Side-chain chemistry at a minibinder interface with Minor tail protein

The site on Minor tail protein posed a mixed chemical problem. An alanine-rich helical surface lay beside strands and loops bearing polar and charged groups, so a binder had to cover nonpolar atoms while satisfying any hydrogen-bonding groups it buried. All structures and binding outcomes here came from computation, not measurement.

Target sequence: MGATSAHQIAICNAIAAAGNTIKPCSGDPGTGTNAANVIASTPASFNTTWPTATDGSGGDAGYAVSQGSAGTLQIPASAVVSHYAIFNGSTYLRGHALDTPITVGGSPVNIDITPKTRYKGGQ

Starting 76-residue minibinder: QHEFELDEPYFNGPVFELILYFYDLLFSESLEEKREYLRRMEELLEMIERKGDSESLLRRMRRMVEEARREMEELS

The predicted pose of the binder on its target:
């Protein structure tokens, strides 16, 4: 059975629904039980709202995509934010690289993260 | 069989596998495949429950397995 748009959308929604808590990371949060490289931000996390996934376009062509609501985190001075990690409560689920890493200078700054969940079935 | 791609690795392996097996079960046209997928989902749920994941995640995974069980009962 091939991966139709409807099938991909259903899977994408289920993956997104598994958790919506977002934390910033200074590197790949990894494949272990706990997220690596989590930055101590203020607040420590935000909760995104995942809309119903739709077929992606442009760079997301072929994927089902859910782009979560943006949240703001204050990042300490001298940190680099290159990834974010997604949790359900304290349970680490997965990480994702930012489109463009952010290097914080000598003073803390607020950043916005717009998280994305996408899924593509293969053949 | 189909290969599936995630944009990023899904690091809670049993949760990821359970979700994929559920949708493989729903979209399969083979009763024998559906039975196998349900069996794998049951094993994965046991693993998830032993891990002590968050209660909201456990409830979500339990509901998914319950839906798969109902699907199979309607087919028998």
């Amino acid at each position: 059975m091939g991966a139709t748009s409807a099938h991909q959308i259903a899977i994408c929604n289920a993956i997104a629904a598994a958790g919506n808590t977002i934390k910033p990371c200074s590197g790949d949060p990894g494949t272990g039980t706990n997220a690596a490289n989590v930055i101590a931000s203020t607040p420590a996390s935000f909760n995104t709202t995942w809309p119903t996934a739709t077929d992606g376009s442009g760079g997301d062509a072929g994927y089902a995509v859910s782009q979560g609501s943006a949240g703001t985190l204050q990042i300490p001075a001298s940190a680099v934010v290159s990834h974010y990690a997604i949790f359900n409560g304290s349970t680490y689920l997965r990480g994702h690289a930012l489109d463009t890493p952010i290097t914080v200078g000598g003073s803390p700054v607020n950043i916005d993260i717009t998280p994305k969940t996408r899924y593509k079935g293969g053949q | 069989q189909h290969e599936f791609e995630l944009d990023e690795p899904y690091f809670n392996g049993p949760v990821f596998e359970l979700i994929l097996y559920f949708y493989d079960l729903l979209f399969s046209e083979s009763l024998e495949e559906k039975r196998e997928y349900l069996r794998r989902m049951e094993e994965l749920l046991e693993m998830i429950e032993r891990k002590g994941d968050s209660e909201s995640l456990l409830r979500r995974m339990r509901r998914m397995v319950e839906e798969a069980r109902r699907e199979m009962e309607e087919l028998s």

Each design was made from, and compared with, the best one so far, called the baseline.

1. F11G/R60K changed two separate regions of the binder. Loop residue F11 had packed against target T31, Y92 and R94, while R60 in helix 3 had hydrogen-bonded to the backbone of target A17. The pair was expected to enhance affinity greatly and became the baseline. G11 kept a backbone hydrogen bond to target L93, and binder F16 gained contact with that leucine, although K60 only grazed the target and binder D7 lost its packing on target R118. Glycine may have let the loop settle, but neither mutation was tested alone.

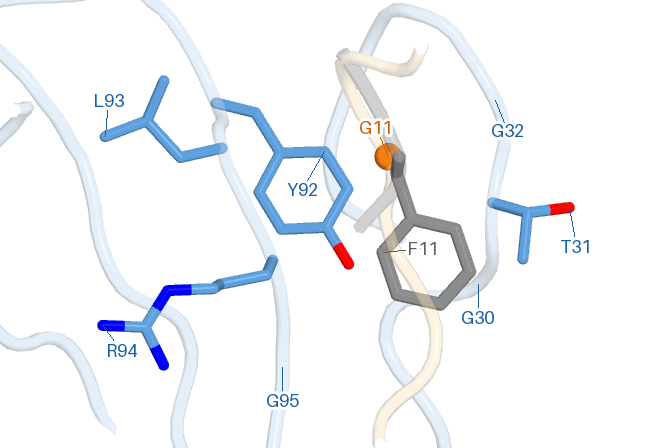
F11G near target T31, Y92, L93 and R94, with the old side chain gray, the new residue orange and target residues blue. Only one of the repeated predictions is pictured each time, with dashes for its possible hydrogen bonds; a bond that most other predictions lack is treated as absent in the text.

2. I19Q placed an amide in helix 1, where isoleucine had rested on target A14 and I15. By the model, binding became far less likely. No reliable pose emerged, plausibly because this nonpolar patch offered glutamine no hydrogen-bond partner.

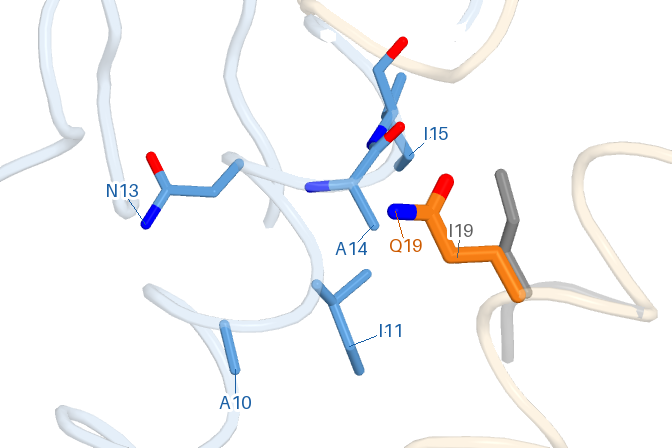
I19Q laid onto the baseline pose, beside target I11, A14 and I15.

3. F27E replaced a helix 1 ring that lay against target H7. The mutation was expected to reduce affinity. Glutamate still touched H7, and binder Y23 now did too, so the penalty may have reflected the loss of aromatic packing against the histidine.

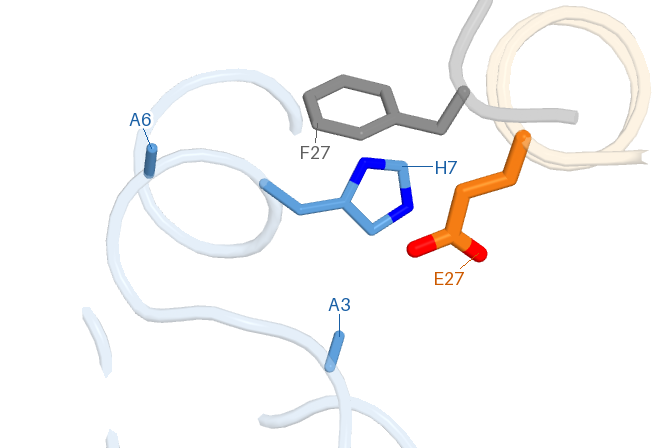
F27E beside target A3, A6 and H7.

4. N12M/L20W altered a loop asparagine that packed on target L93 and bonded to its backbone, along with a helix 1 leucine touching target I11 and Y119. Predicted affinity fell sharply, and the binder could not be placed with confidence. Tryptophan may have been too bulky, though methionine could also have been responsible.

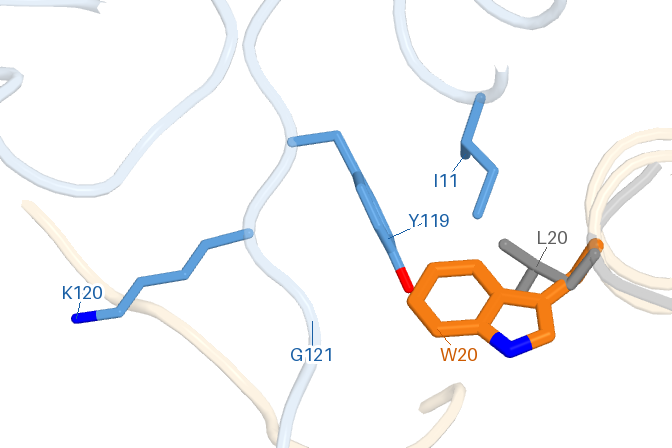
L20W laid onto the baseline pose, near target I11 and Y119.

5. Y10Q/G11L changed adjacent loop residues: Y10 had contacted target R94, and G11 had paired with the backbone of target L93. This design was expected to hurt binding badly. Its pose was uncertain. Restoring bulk at position 11 or making position 10 more polar might have disturbed the loop.

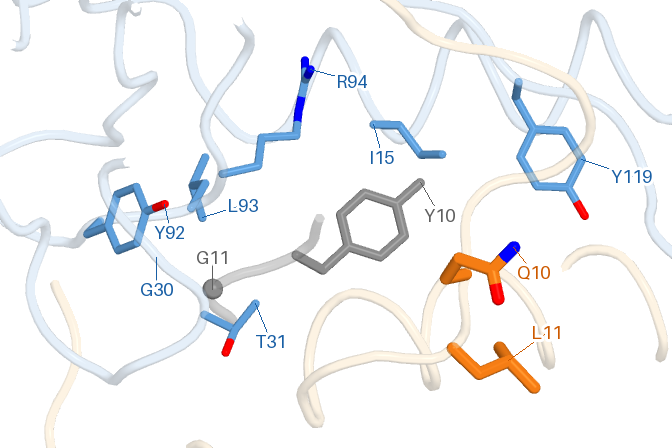
Y10Q/G11L laid onto the baseline pose, near target T31, L93 and R94.

6. F16Y/S56P added a hydroxyl to the helix 1 ring seated on target I15, L93 and R94, and replaced a helix 3 serine that brushed target N88. The model made binding much less likely. Yet Y16 gained a hydrogen bond to target R94, P56 still brushed N88, and binder F4 and P9 gained packing. The contacts did not explain the loss, though burying a hydroxyl or straining a helix with proline can be costly.

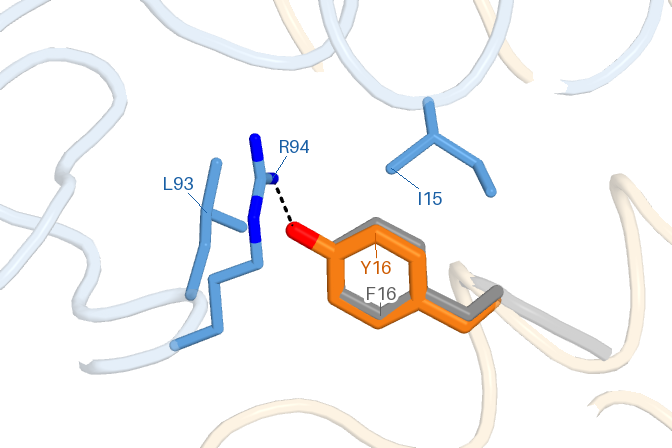
F16Y among target I15, L93 and R94.

7. I19V/M64R shortened the side chain covering target A14 and I15 and put a charge in helix 3, where methionine had just reached A14. A large drop in affinity was predicted, with no dependable pose. Either thinner packing or arginine near a nonpolar surface could have caused it.

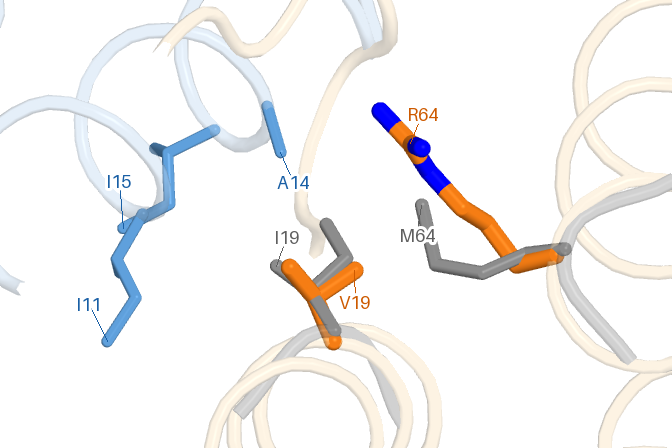
I19V/M64R laid onto the baseline pose, near target I11, A14 and I15.

8. S54L replaced a loop serine that hydrogen-bonded to target N88 and, through backbone, to target T91. This single mutation was expected to reduce affinity greatly. The model found no convincing placement, probably because leucine lacked the hydroxyl and crowded a polar contact.

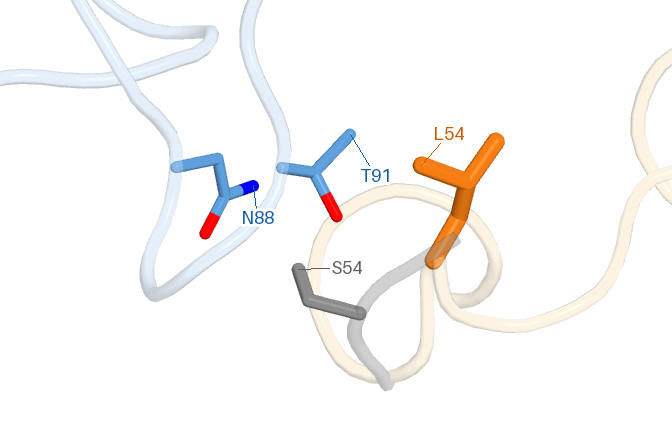
S54L beside target N88 and T91.

9. F27L exchanged the ring against target H7 for a branched aliphatic group. The design was far less likely to bind, by the model, although leucine still packed on H7. Together with F27E, this suggested a preference for an aromatic ring, but the contacts did not show why leucine fared worse than glutamate.

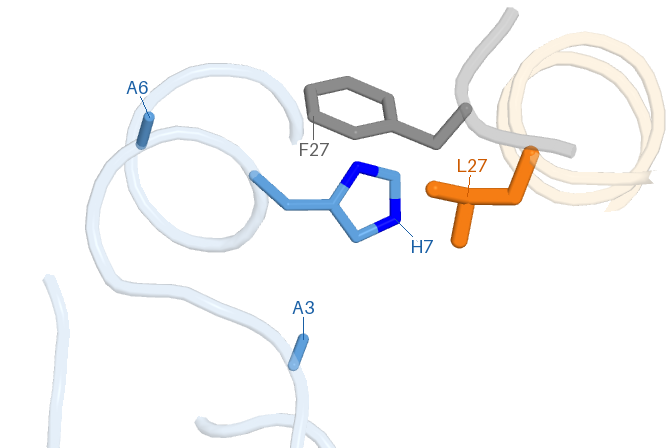
F27L beside target A3, A6 and H7.

10. D7Y/N12M removed a loop aspartate then hydrogen-bonded to target Y63, together with the asparagine on target L93. The pair was expected to hurt severely and gave no trustworthy pose. N12M had also appeared in design 4, which cast suspicion on it, but losing a negative charge near target R118 might have mattered too.

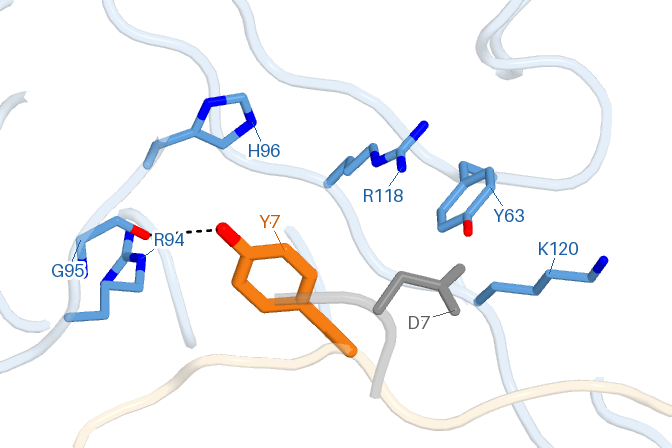
D7Y near target Y63, H96 and R118.

11. Y10K/K51E replaced the tyrosine against target R94 and reversed a helix 2 charge that skimmed target T33. Modelled affinity dropped steeply. The binder shifted: K10 packed on target T31, E51 had no steady partner, and G11 lost its backbone bond to target L93. Repulsion between K10 and target R94 was one possible cause.

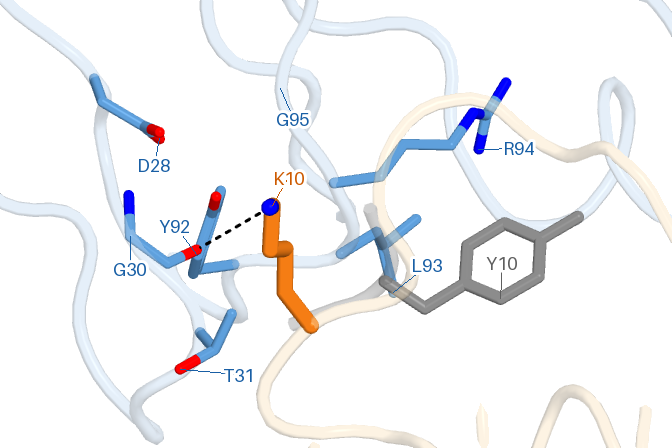
Y10K near target T31, L93 and R94.

12. K60M removed the charge from a helix 3 residue in only light contact with target A17, A18 and N88. It was expected to enhance affinity greatly, and this design became the baseline. Methionine packed across target A14, A17 and A18. Its flexible, nonpolar chain probably covered these methyl groups without the cost of stripping water from a charge.

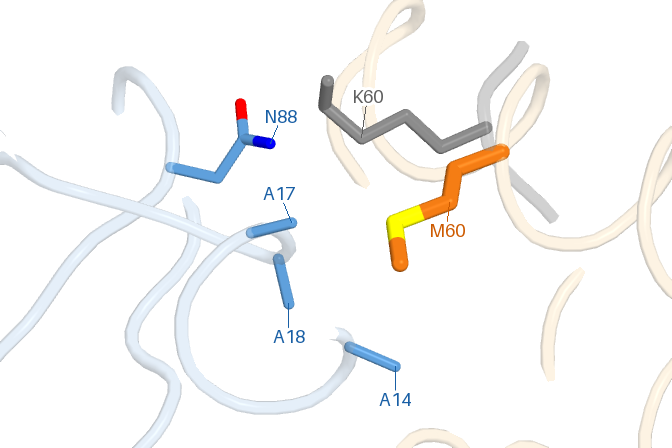
K60M beside target A14, A17, A18 and N88.

13. Y10F deleted the hydroxyl from a tyrosine that now only skirted target G30, T31, L93 and R94. Predicted affinity was essentially unchanged, and the baseline stood. Phenylalanine made similarly faint contacts, suggesting that the hydroxyl contributed little.

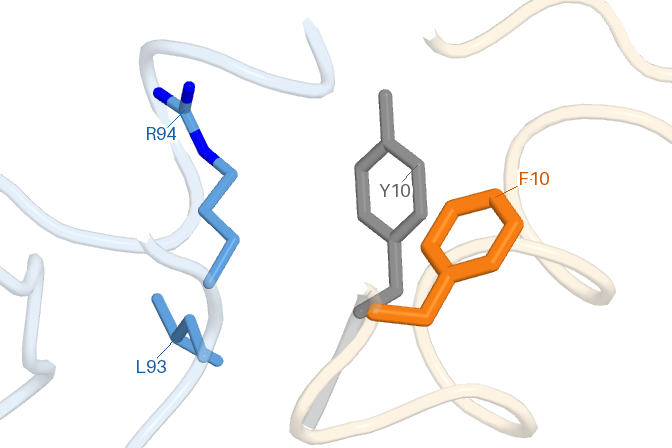
Y10F beside target L93 and R94.

14. N12T/D53R changed the asparagine paired with target L93 and a loop aspartate resting on target T91. By the model, this design was much less likely to bind, and its pose was unresolved. Branched threonine might have distorted the backbone pairing, or arginine might have disrupted the loop carrying binder S54.

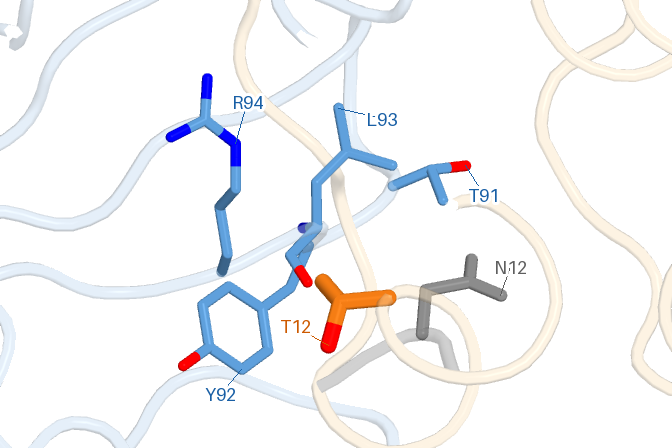
N12T laid onto the baseline pose, near target T91, Y92, L93 and R94.

15. E8G/Y10I removed a loop side chain that packed on target H96 and replaced the tyrosine lying loosely by target L93 and R94. The pair was expected to help and was carried forward as the baseline. Both new residues made only slight contact, but binder L6, D7 and P9 gained packing on target I15, H96 and P29, respectively. The benefit seemed to come from a resettled loop and could not be assigned to either mutation.

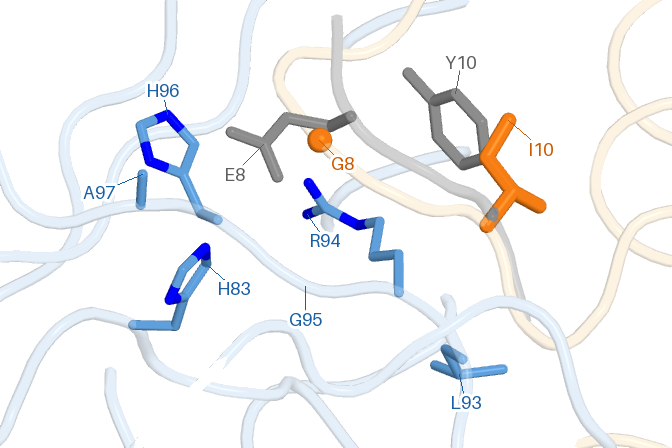
E8G/Y10I near target L93, R94, G95 and H96.

16. I10T/F16W made the lightly engaged position 10 more polar and enlarged the ring on target I15, L93 and R94. Affinity was expected to fall greatly. Tryptophan also reached target A18, but binder N12 lost its backbone bond to target L93, binder I19 its packing on target I15, and binder D24 its hydrogen bond to target H7. The larger ring may have wedged the surfaces apart, although threonine could have contributed.

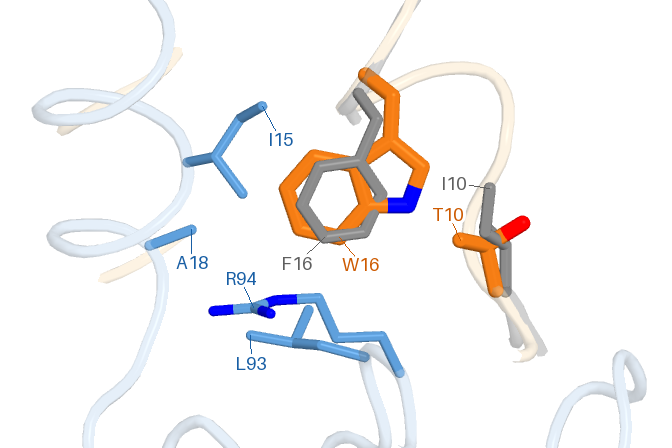
I10T/F16W near target I15, A18, L93 and R94.

Design 15 was the best overall. It differed from the start by E8G/Y10I/F11G/R60M, had a confidently modelled interface, and was predicted to be far more likely to bind.

Final sequence: QHEFELDGPIGNGPVFELILYFYDLLFSESLEEKREYLRRMEELLEMIERKGDSESLLRMMRRMVEEARREMEELS

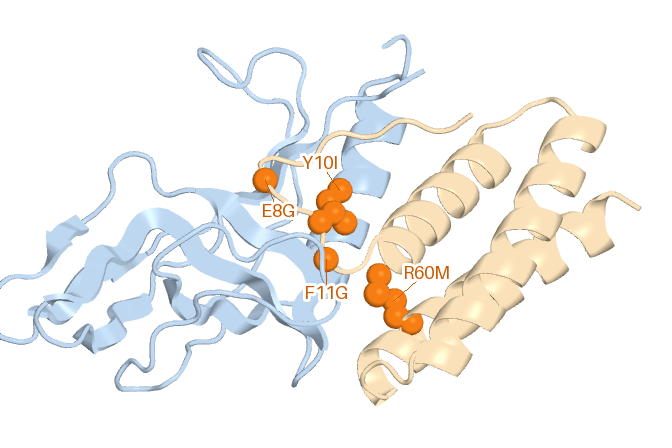
The final complex, with the target pale blue, the binder pale orange and side chains that differ from the start as orange spheres.

The predictions favored nonpolar cover for the target helix: binder I19 on A14 and I15, L20 and Y23 around I11, and L57 and M60 around A18. They also favored phenylalanine at binder position 27, against target H7. Along the target strands, the preferred binder placed F16 on L93 and R94, paired G11 and N12 with the L93 backbone, set D7 in a salt bridge with R118, and offered the small hydroxyl side chains of S54 and S56 to N88. Binder position 10 accepted aromatic residues or, alongside G8, isoleucine.

By the model, the clearest things to avoid in the binder were a polar residue at 19, loss of the ring at 27, a bulky nonpolar residue at 54 and lysine in place of methionine at 60. Larger rings at 16 or 20, polar residues such as glutamine, lysine or threonine at 10, and replacements for N12 were also disfavored, but only in combination with other mutations, so those cautions were less certain.